# Editing a nanobody against a DUF2383 domain-containing protein

The target is a DUF2383 domain-containing protein from Rhodobacterales.

Target sequence: MSQRLNNLNTIVAVLKSGAEFYRKASRATGKTELESLFIEHAELREKVAVELSELIDEAGHEPAEASTVEQGRAHLTRIGTIFNDRDDTLVSGLEEHEDRTLAAFREAIQHRDNERDKPMLESYMQMFQHSHDKMRALKQAA

Starting nanobody, numbered sequentially along the chain: QVQLQESGGGLVQAGGSLRLSCAASGNISSNGYVGWYRQAPGKEREFVAAIGVGDYTYYADSVKGRFTISRDNAKNTVYLQMNSLKPEDTAVYYCASRGTVYWGQGTQVTVSS

This is the structural model for those sequences.
């Protein structure tokens, strides 16, 4: 299996789990403005995951499913909402997931096998960095 | 299957403007990544500009402030507005989708001094 496609699949896995996390958070928050923001963030992740999955599939390789590790982290965040402020807990967990999403992009961008993907991956990493900065700002304002 | 077709190239004086089009046909994700690349004679192909999901844009340093990428999803077309053209912008310009999986045939841009 190509390391290029493995690195892209790591990104797909975290994007799919991130989209799931944002959609669950959108249903859990009591604030309309957070609900809309979380849905928007989920949709961006879903669209990029679809694009990368189609690329991987066309190369003859199986696109990844959502990261089970990240699904577990999202579940622990949900349990944390029982003991703490719900929206602060959700925002903190989402911000931390975004850190790991950016890390997956950085790994692929630095890899020699992904040189042809680098302009696309850098473009999307910048977009997700903006998303991360927005979540960090919400976390700090709490 | 996806086909990409560039158009809008030509001969222009330095300081002039051109608008390139990249029309997609077939089953392409209309909101996905489309990038412009260029190749001058004797040089390697280089990245110019891209537009992706959410209409996020990215530019090579050499064209920032002079080139603007945009997209019309209803027409399945991406545009590259090139202003303040210089002789060093002379190249064949290609569009590509899904990173660099699908390529157009290219359109020649020639900037005379």
């Amino acid at each position: 299996m190509s390391q290029r496609l493995n690195n892209l699949n790591t990104i797909v896995a975290v994007l799919k789990s991130g989209a799931e996390f944002y959609r669950k958070a959108s249903r859990a928050t009591g604030k309309t403005e957070l609900e809309s923001l979380f849905i928007e963030h989920a949709e961006l992740r879903e669209k990029v995951a679809v694009e990368l999955s189609e690329l991987i599939d066309e190369a003859g390789h199986e696109p990844a499913e959502a990261s089970t590790v990240e699904q577990g982290r999202a579940h622990l965040t949900r349990i944390g909402t029982i003991f703490n402020d719900r929206d602060d807990t959700l925002v903190s967990g989402l911000e931390e997931h975004e850190d790991r999403t950016l890390a997956a992009f950085r790994e692929a961008i630095q890899h020699r096998d992904n040189e042809r993907d680098k302009p696309m991956l850098e473009s999307y990493m910048q977009m997700f960095q903006h998303s991360h900065d927005k979540m960090r700002a919400l976390k700090q304002a709490a | 299957q996806v086909q990409l077709q560039e158009s809008g190239g030509g001969l222009v004086q330095a300081g002039g403007s051109l608008r390139l089009s990249c029309a997609a046909s077939g089953n392409i994700s209309s909101n996905g990544y489309v990038g412009w690349y260029r190749q001058a004679p004797g040089k390697e192909r280089e990245f110019v500009a891209a537009i992706g999901v959410g209409d996020y844009t990215y530019y090579a340093d050499s064209v920032k402030g002079r080139f603007t990428i945009s997209r019309d999803n209803a027409k399945n077309t991406v545009y590259l507005q090139m202003n303040s053209l210089k002789p060093e912008d002379t190249a064949v310009y290609y569009c590509a989708s899904r990173g660099t999986v699908y390529w157009g045939q290219g359109t020649q841009v020639t900037v005379s001094s």

All structures and binding outcomes described here are computed predictions rather than measurements.

## Round 1: G32->S/G99->A

Problem. Two binder glycines gain small side chains, serine in CDR1 and alanine in CDR3. How does binding respond?

Solution. The pair is predicted to improve binding. S32 only grazes target E51, much as the glycine does. G99 hardly reaches target M120, whereas A99 rests against both M120 and D117. The added methyl group plausibly fills a small gap, although the two edits are not tested separately. This design becomes the parent sequence.

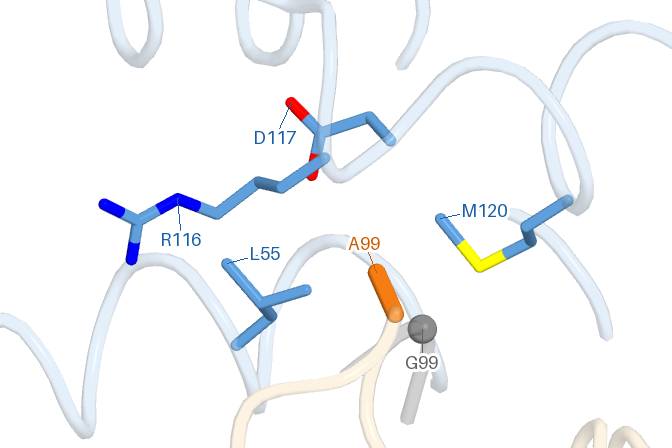
G99->A near target D117 and M120, with the old side chain gray, the new one orange and target residues blue. Only one of the repeated predictions is pictured each time, with dashes for its possible hydrogen bonds; the description keeps to bonds found in a majority of the models.

## Round 2: S29->Y/S32->G/Y56->H

Problem. What if CDR1 gains a tyrosine and gets its glycine back, while a CDR2 tyrosine becomes histidine?

Solution. Predicted affinity increases. Y56 lies against target L44 and M127. H56 keeps M127, adds target S123 and Q126, and hydrogen bonds to Q126 and the S123 backbone. Its compact, polar ring seems suited to this partly polar stretch of helix. Y29 has no lasting target contact and G32 only faint ones, but the credit belongs to the set, which is carried forward as the parent sequence.

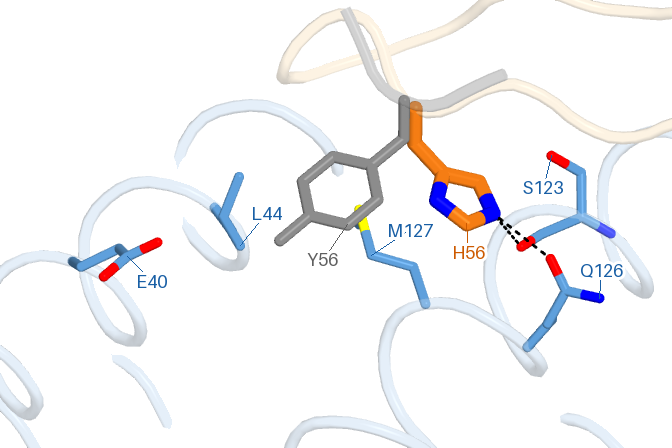
Y56->H beside target L44, S123, Q126 and M127.

## Round 3: H56->Y

Problem. What happens when binder position 56 alone returns to tyrosine?

Solution. The result is a poorer predicted binder. Tyrosine still covers target S123, Q126 and M127 and hydrogen bonds to Q126, but the bond to the S123 backbone disappears. A new backbone hydrogen bond from binder Y33 to target Y124 does not compensate. Histidine probably places a ring nitrogen where tyrosine has no equivalent, and H56 stays.

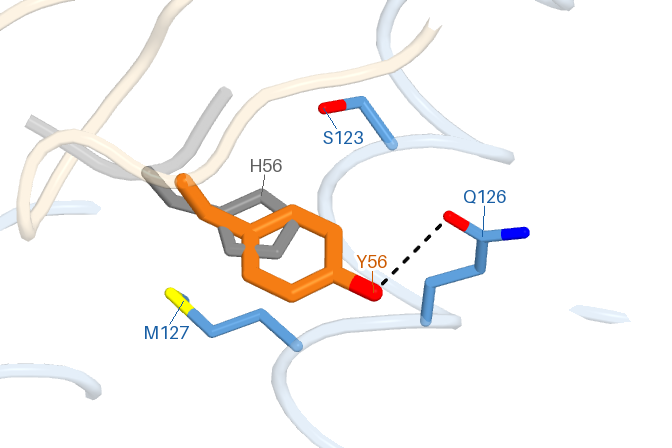
H56->Y against target S123, Q126 and M127.

## Round 4: Y33->R/A99->V

Problem. How does the nanobody fare with arginine in CDR1 and a branched valine in CDR3?

Solution. Predicted affinity decreases sharply, and the binder cannot be placed reliably. In the parent sequence, Y33 lies on target P119 and M120, and A99 also meets M120. A charge on this nonpolar patch, or extra bulk beside it, could be responsible. Neither edit is kept.

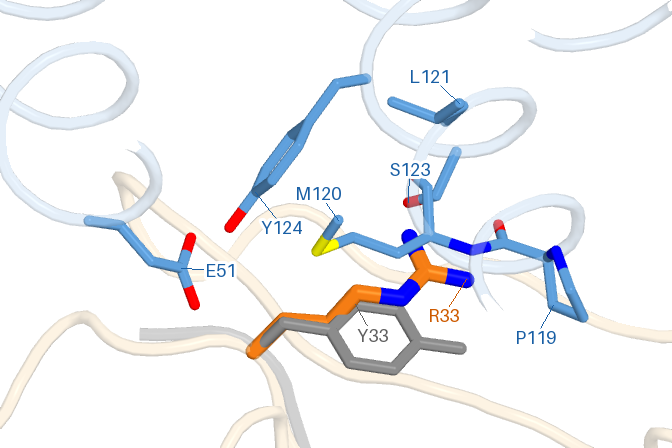
Y33->R laid onto the pose of the parent sequence, near target E51, P119 and M120.

## Round 5: V53->T/G54->W/H56->E

Problem. CDR2 receives a hydroxyl, a large ring and a negative charge. What follows?

Solution. These edits are predicted to be severely damaging, leaving no trustworthy bound arrangement. V53 normally nestles among target L44, K47, V48 and Y124, a largely greasy site that may suit threonine poorly. Tryptophan could crowd target L44, which G54 only brushes, and glutamate removes the ring that bonds to target S123 and Q126. The causes cannot be separated, and all three edits are dropped.

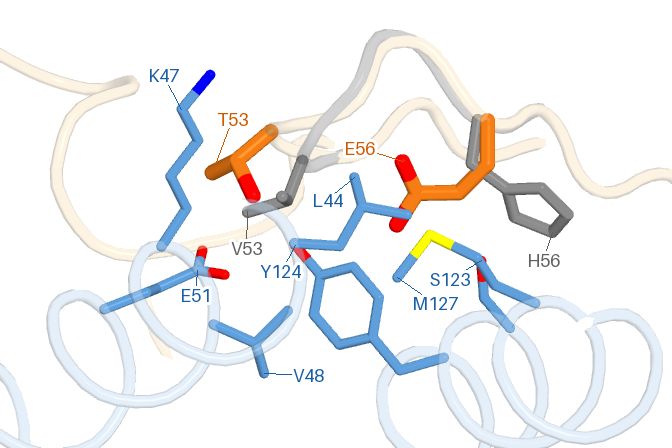
V53->T/H56->E overlaid on the pose of the parent sequence, with target L44, V48, S123, Y124 and M127.

## Round 6: G52->I

Problem. What does a single change from glycine to isoleucine do in CDR2?

Solution. It is expected to reduce affinity greatly. G52 just skims target Y124, while I52 presses on S123 and Y124. The binder shifts: V53 loses target L44 and its backbone hydrogen bond to Y124, and H56 loses its bond to the target S123 backbone. Having no side chain here apparently lets the loop sit close, so G52 remains.

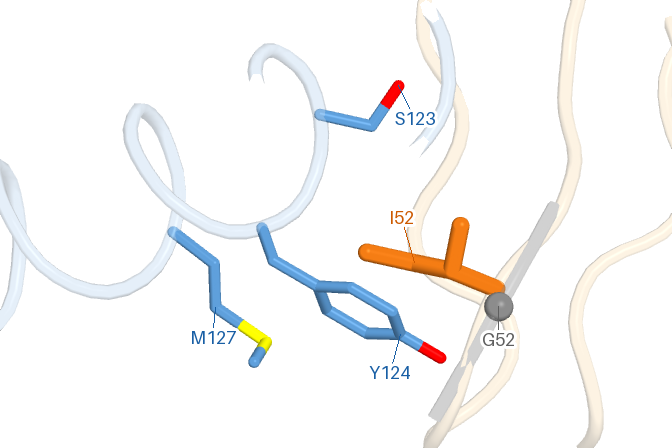
G52->I next to target S123, Y124 and M127.

## Round 7: G32->A/G52->S/R98->L

Problem. Suppose glycines in CDR1 and CDR2 grow a little and a CDR3 arginine becomes leucine. Which way does binding move?

Solution. The combination is predicted to impair binding heavily, and no dependable pose emerges. Leucine cannot reproduce the salt bridge between R98 and target E58. Both glycines lie close to target Y124, where even small additions might crowd the fit. The parent sequence is unchanged.

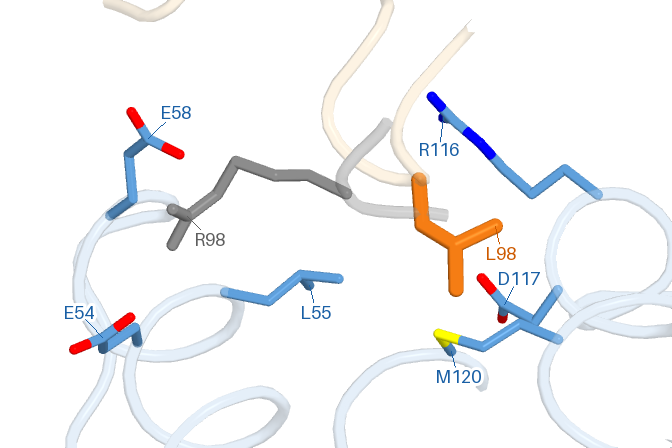
R98->L placed on the pose of the parent sequence, near target E54, L55 and E58.

## Round 8: G52->V/A99->N/Y102->K

Problem. What comes of valine in CDR2 together with asparagine and lysine in CDR3?

Solution. This is a far poorer predicted binder, and it is set aside. V52 meets target Y124 and M127, but the pose moves and binder V53 loses target L44, V48 and its bond to Y124. Neither N99 nor K102 holds a steady contact, whereas A99 engages target R116 and M120, and Y102 hydrogen bonds to target E58. A new salt bridge from R98 to target E51 seems too little to offset losses in two loops.

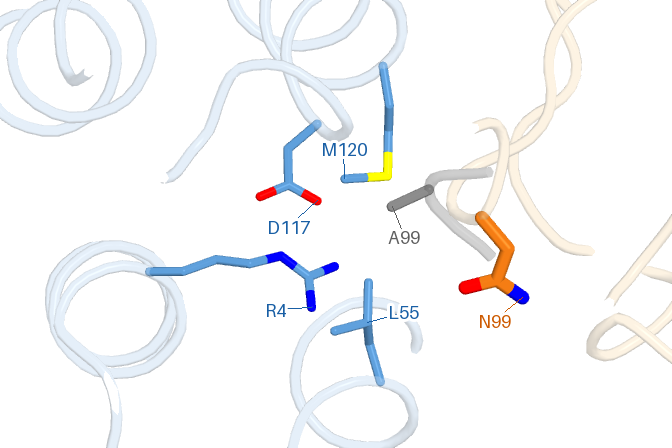
A99->N with target L55, D117 and M120.

## Round 9: Y33->G/G54->D/Y102->F

Problem. CDR1 loses a ring, CDR2 gains an acid and CDR3 loses a hydroxyl. What is the net effect?

Solution. Predicted affinity decreases steeply, with no credible placement of the binder. Glycine cannot cover target P119 and M120 as Y33 does, and phenylalanine lacks the hydroxyl with which Y102 can bond to target E58. D54 would also put a charge near the nonpolar target L44. Any of these could matter, and none is retained.

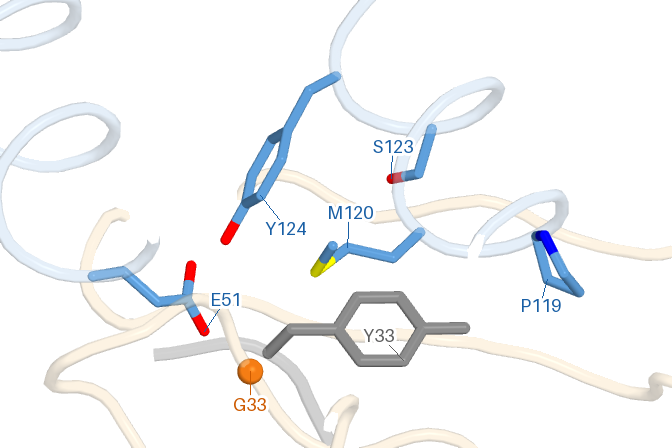
Y33->G superimposed on the pose of the parent sequence, beside target E51, P119 and M120.

## Round 10: Y33->M/G54->I/Y58->S

Problem. How about methionine in CDR1, with isoleucine and serine in CDR2?

Solution. The trio is expected to reduce affinity substantially, and the bound pose becomes uncertain. Two rings leave the same target helix: Y33 from P119 and M120, and Y58 from E122, S123 and Q126. Flexible methionine and tiny serine may be poor substitutes for those flat surfaces, though I54 could contribute too. The parent sequence stands.

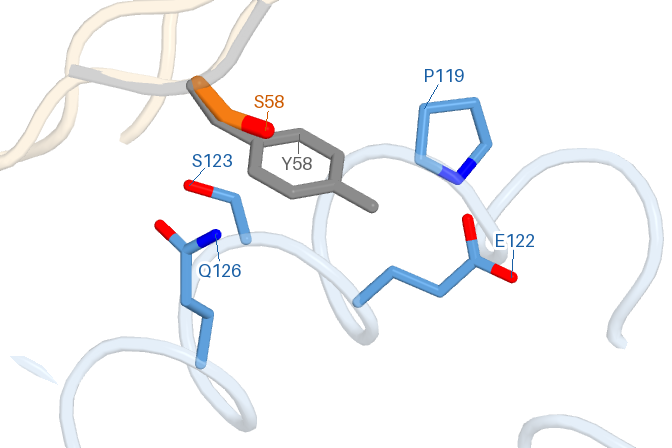
Y58->S laid onto the pose of the parent sequence, by target E122, S123 and Q126.

## Round 11: N31->F/G52->I/A99->G

Problem. What if CDR1 and CDR2 gain hydrophobic side chains while CDR3 gives up a methyl group?

Solution. The set is predicted to be strongly damaging and is discarded. Binder position 31 makes no stable contact either way. I52 lies against target S123, Y124 and M127, while H56 loses both hydrogen bonds, again suggesting a crowded CDR2. G99 scarcely reaches target M120 and lacks the backbone bond that A99 makes to target R116.

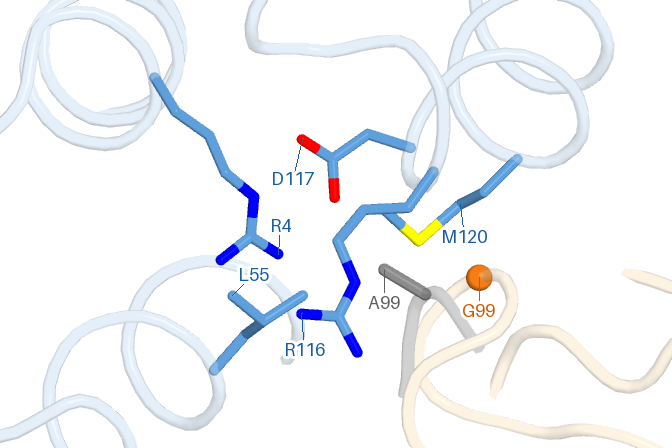
A99->G near target L55, R116 and M120.

## Round 12: V101->R

Problem. How does a lone change from valine to arginine in CDR3 play out?

Solution. It is predicted to impair binding. V101 only brushes target R116, and R101 brings a second positive charge close to it, so repulsion is a likely cost. Binder R98 gains contact with target L55, but over in CDR2, H56 loses its hold on target Q126 and the S123 backbone. Valine is kept.

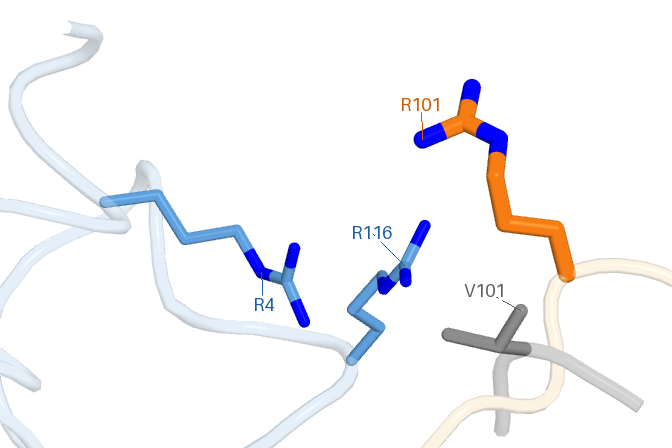
V101->R with target R4 and R116.

## Round 13: N31->L/V53->L/H56->Y

Problem. Leucines enter CDR1 and CDR2, and tyrosine replaces the CDR2 histidine. What results?

Solution. The variant is a much poorer predicted binder and is not adopted. L53 touches target K47 and M127, giving up valine's contacts with L44, V48 and Y124, perhaps because it is too long for that site. Y56 sits on target M127 and H130 without histidine's hydrogen bonds. In the shifted pose, binder A99 and V101 reach target L55, but Y33 leaves target P119 and R98 loses its salt bridge to target E58.

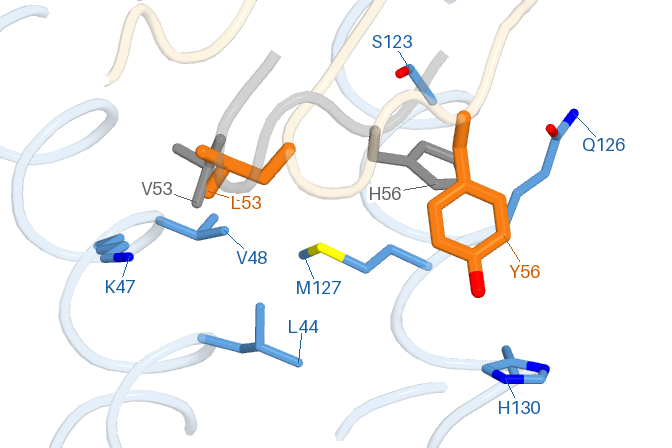
V53->L/H56->Y among target L44, K47, V48, M127 and H130.

## Round 14: A99->R

Problem. What happens when the CDR3 alanine alone becomes arginine?

Solution. Predicted affinity decreases drastically, and no convincing complex forms. A99 tucks against target M120 while its backbone bonds to target R116. A long, positive side chain probably lacks room there and may also be repelled by R116. Alanine stays.

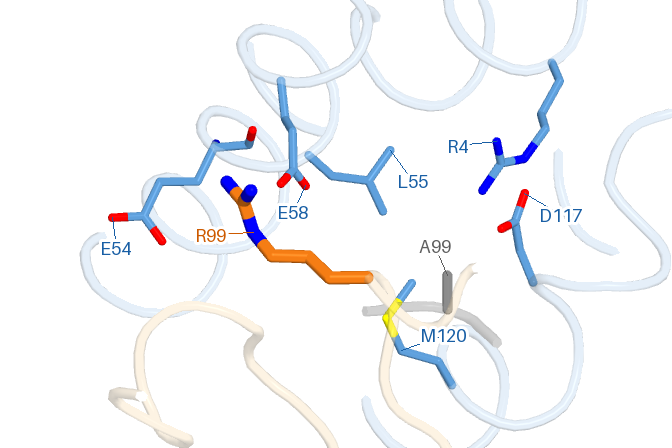
A99->R overlaid on the pose of the parent sequence, near target R4, L55, D117 and M120.

## Round 15: Y33->F

Problem. This CDR1 tyrosine keeps its ring and loses its hydroxyl. What does that do?

Solution. The edit is expected to enhance affinity. F33 preserves the backbone hydrogen bond to target E51 and the packing against P119 and M120, and adds target S123 and Y124. Binder A99 also picks up target L55. With no hydroxyl to accommodate, the ring probably settles more snugly on this mostly nonpolar surface. F33 joins the parent sequence.

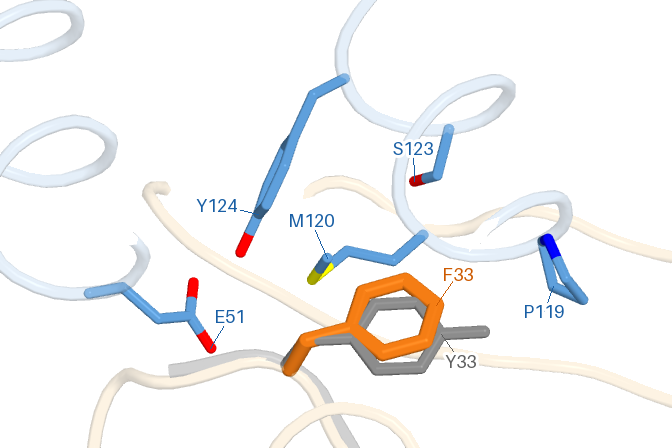
Y33->F among target E51, P119, M120, S123 and Y124.

## Round 16: V34->M/G52->I

Problem. With F33 present, what do methionine in CDR1 and isoleucine in CDR2 bring?

Solution. They are predicted to impair binding severely, and neither is kept. Binder position 34 has no lasting target contact before or after. I52 meets target Y124 and M127, and the binder moves. F33 and F47 lose target P119, and V53 loses target V48. Binder Y37 and W103 now engage P119, but apparently cannot replace the earlier fit.

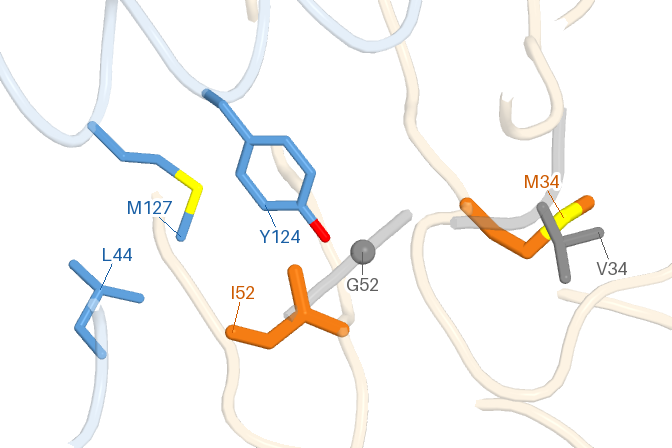
V34->M/G52->I with target L44, Y124 and M127.

## Round 17: F33->Y/G52->I/V101->R

Problem. What if the CDR1 hydroxyl returns alongside isoleucine in CDR2 and arginine in CDR3?

Solution. Predicted affinity decreases greatly. Y33 keeps its bond to target E51, but its packing shrinks to M120. As I52 meets target S123, Y124 and M127, binder V53 and H56 lose their bonds to Y124 and S123 respectively. R101 merely grazes target E58, so repulsion is not evident this time. The parent sequence holds.

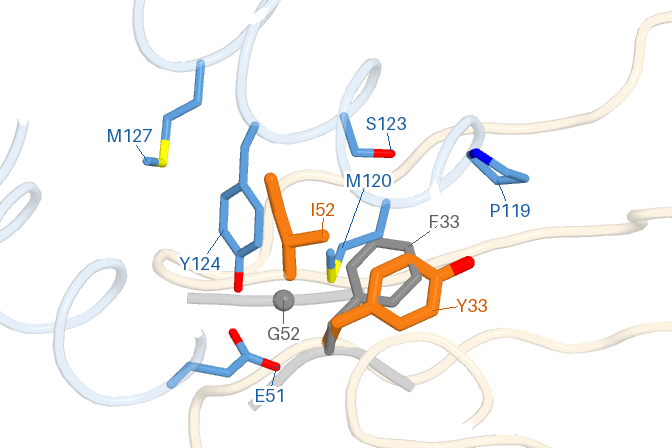
F33->Y/G52->I beside target E51, M120, S123, Y124 and M127.

## Round 18: F33->Y/G52->I/H56->Y

Problem. And if that CDR2 isoleucine comes with tyrosines in both CDR1 and CDR2?

Solution. The edits are predicted to be highly damaging and are dropped. Y33 gains a hydrogen bond to target S123 but loses P119. I52 rests on target Y124 and M127, and Y56 leaves histidine's site for target E43 and K47. Binder V53 loses its bond to target Y124, and Y58 loses target E122 and Q126, consistent with a displaced CDR2.

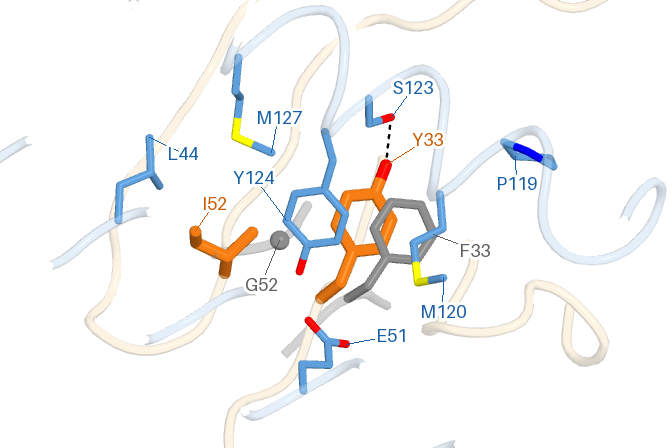
F33->Y/G52->I near target P119, M120, S123, Y124 and M127.

## The resulting design: S29->Y/Y33->F/Y56->H/G99->A

The best design is the one from round 15, a far better predicted binder than the start, with a confidently modelled interface.

Final sequence: QVQLQESGGGLVQAGGSLRLSCAASGNIYSNGFVGWYRQAPGKEREFVAAIGVGDHTYYADSVKGRFTISRDNAKNTVYLQMNSLKPEDTAVYYCASRATVYWGQGTQVTVSS

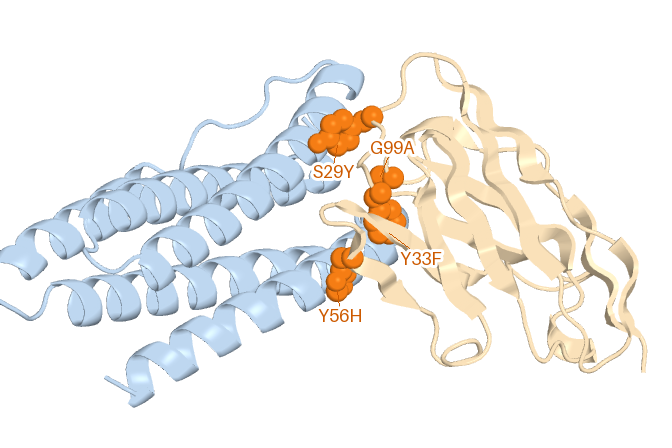
The whole final complex, with the target pale blue, the binder pale orange and side chains that differ from the start as orange spheres.

## What does this target want from a binder?

The predictions favor close, mostly nonpolar packing on the target's helices, edged by polar bonds. Binder position 33 does best with phenylalanine over target P119, M120, S123 and Y124. Valine at 53 fits among target L44, K47, V48 and Y124, and histidine at 56 bonds to target S123 and Q126. A small alanine at 99 suits the space by target L55 and M120.

Around this core, binder Y58 lies along target E122, S123 and Q126, R98 pairs with target E54 and E58, T100 bonds to target R116, and framework Y37 and F47 cover target P119. None of these is tested alone, and Y29 has no demonstrated role.

The predictions also favor glycine at binder position 52, since every variant with a side chain there fares far worse. They argue against arginine at 99 or 101, near target R116, and against new contacts that come at the cost of those made by binder V53 and H56.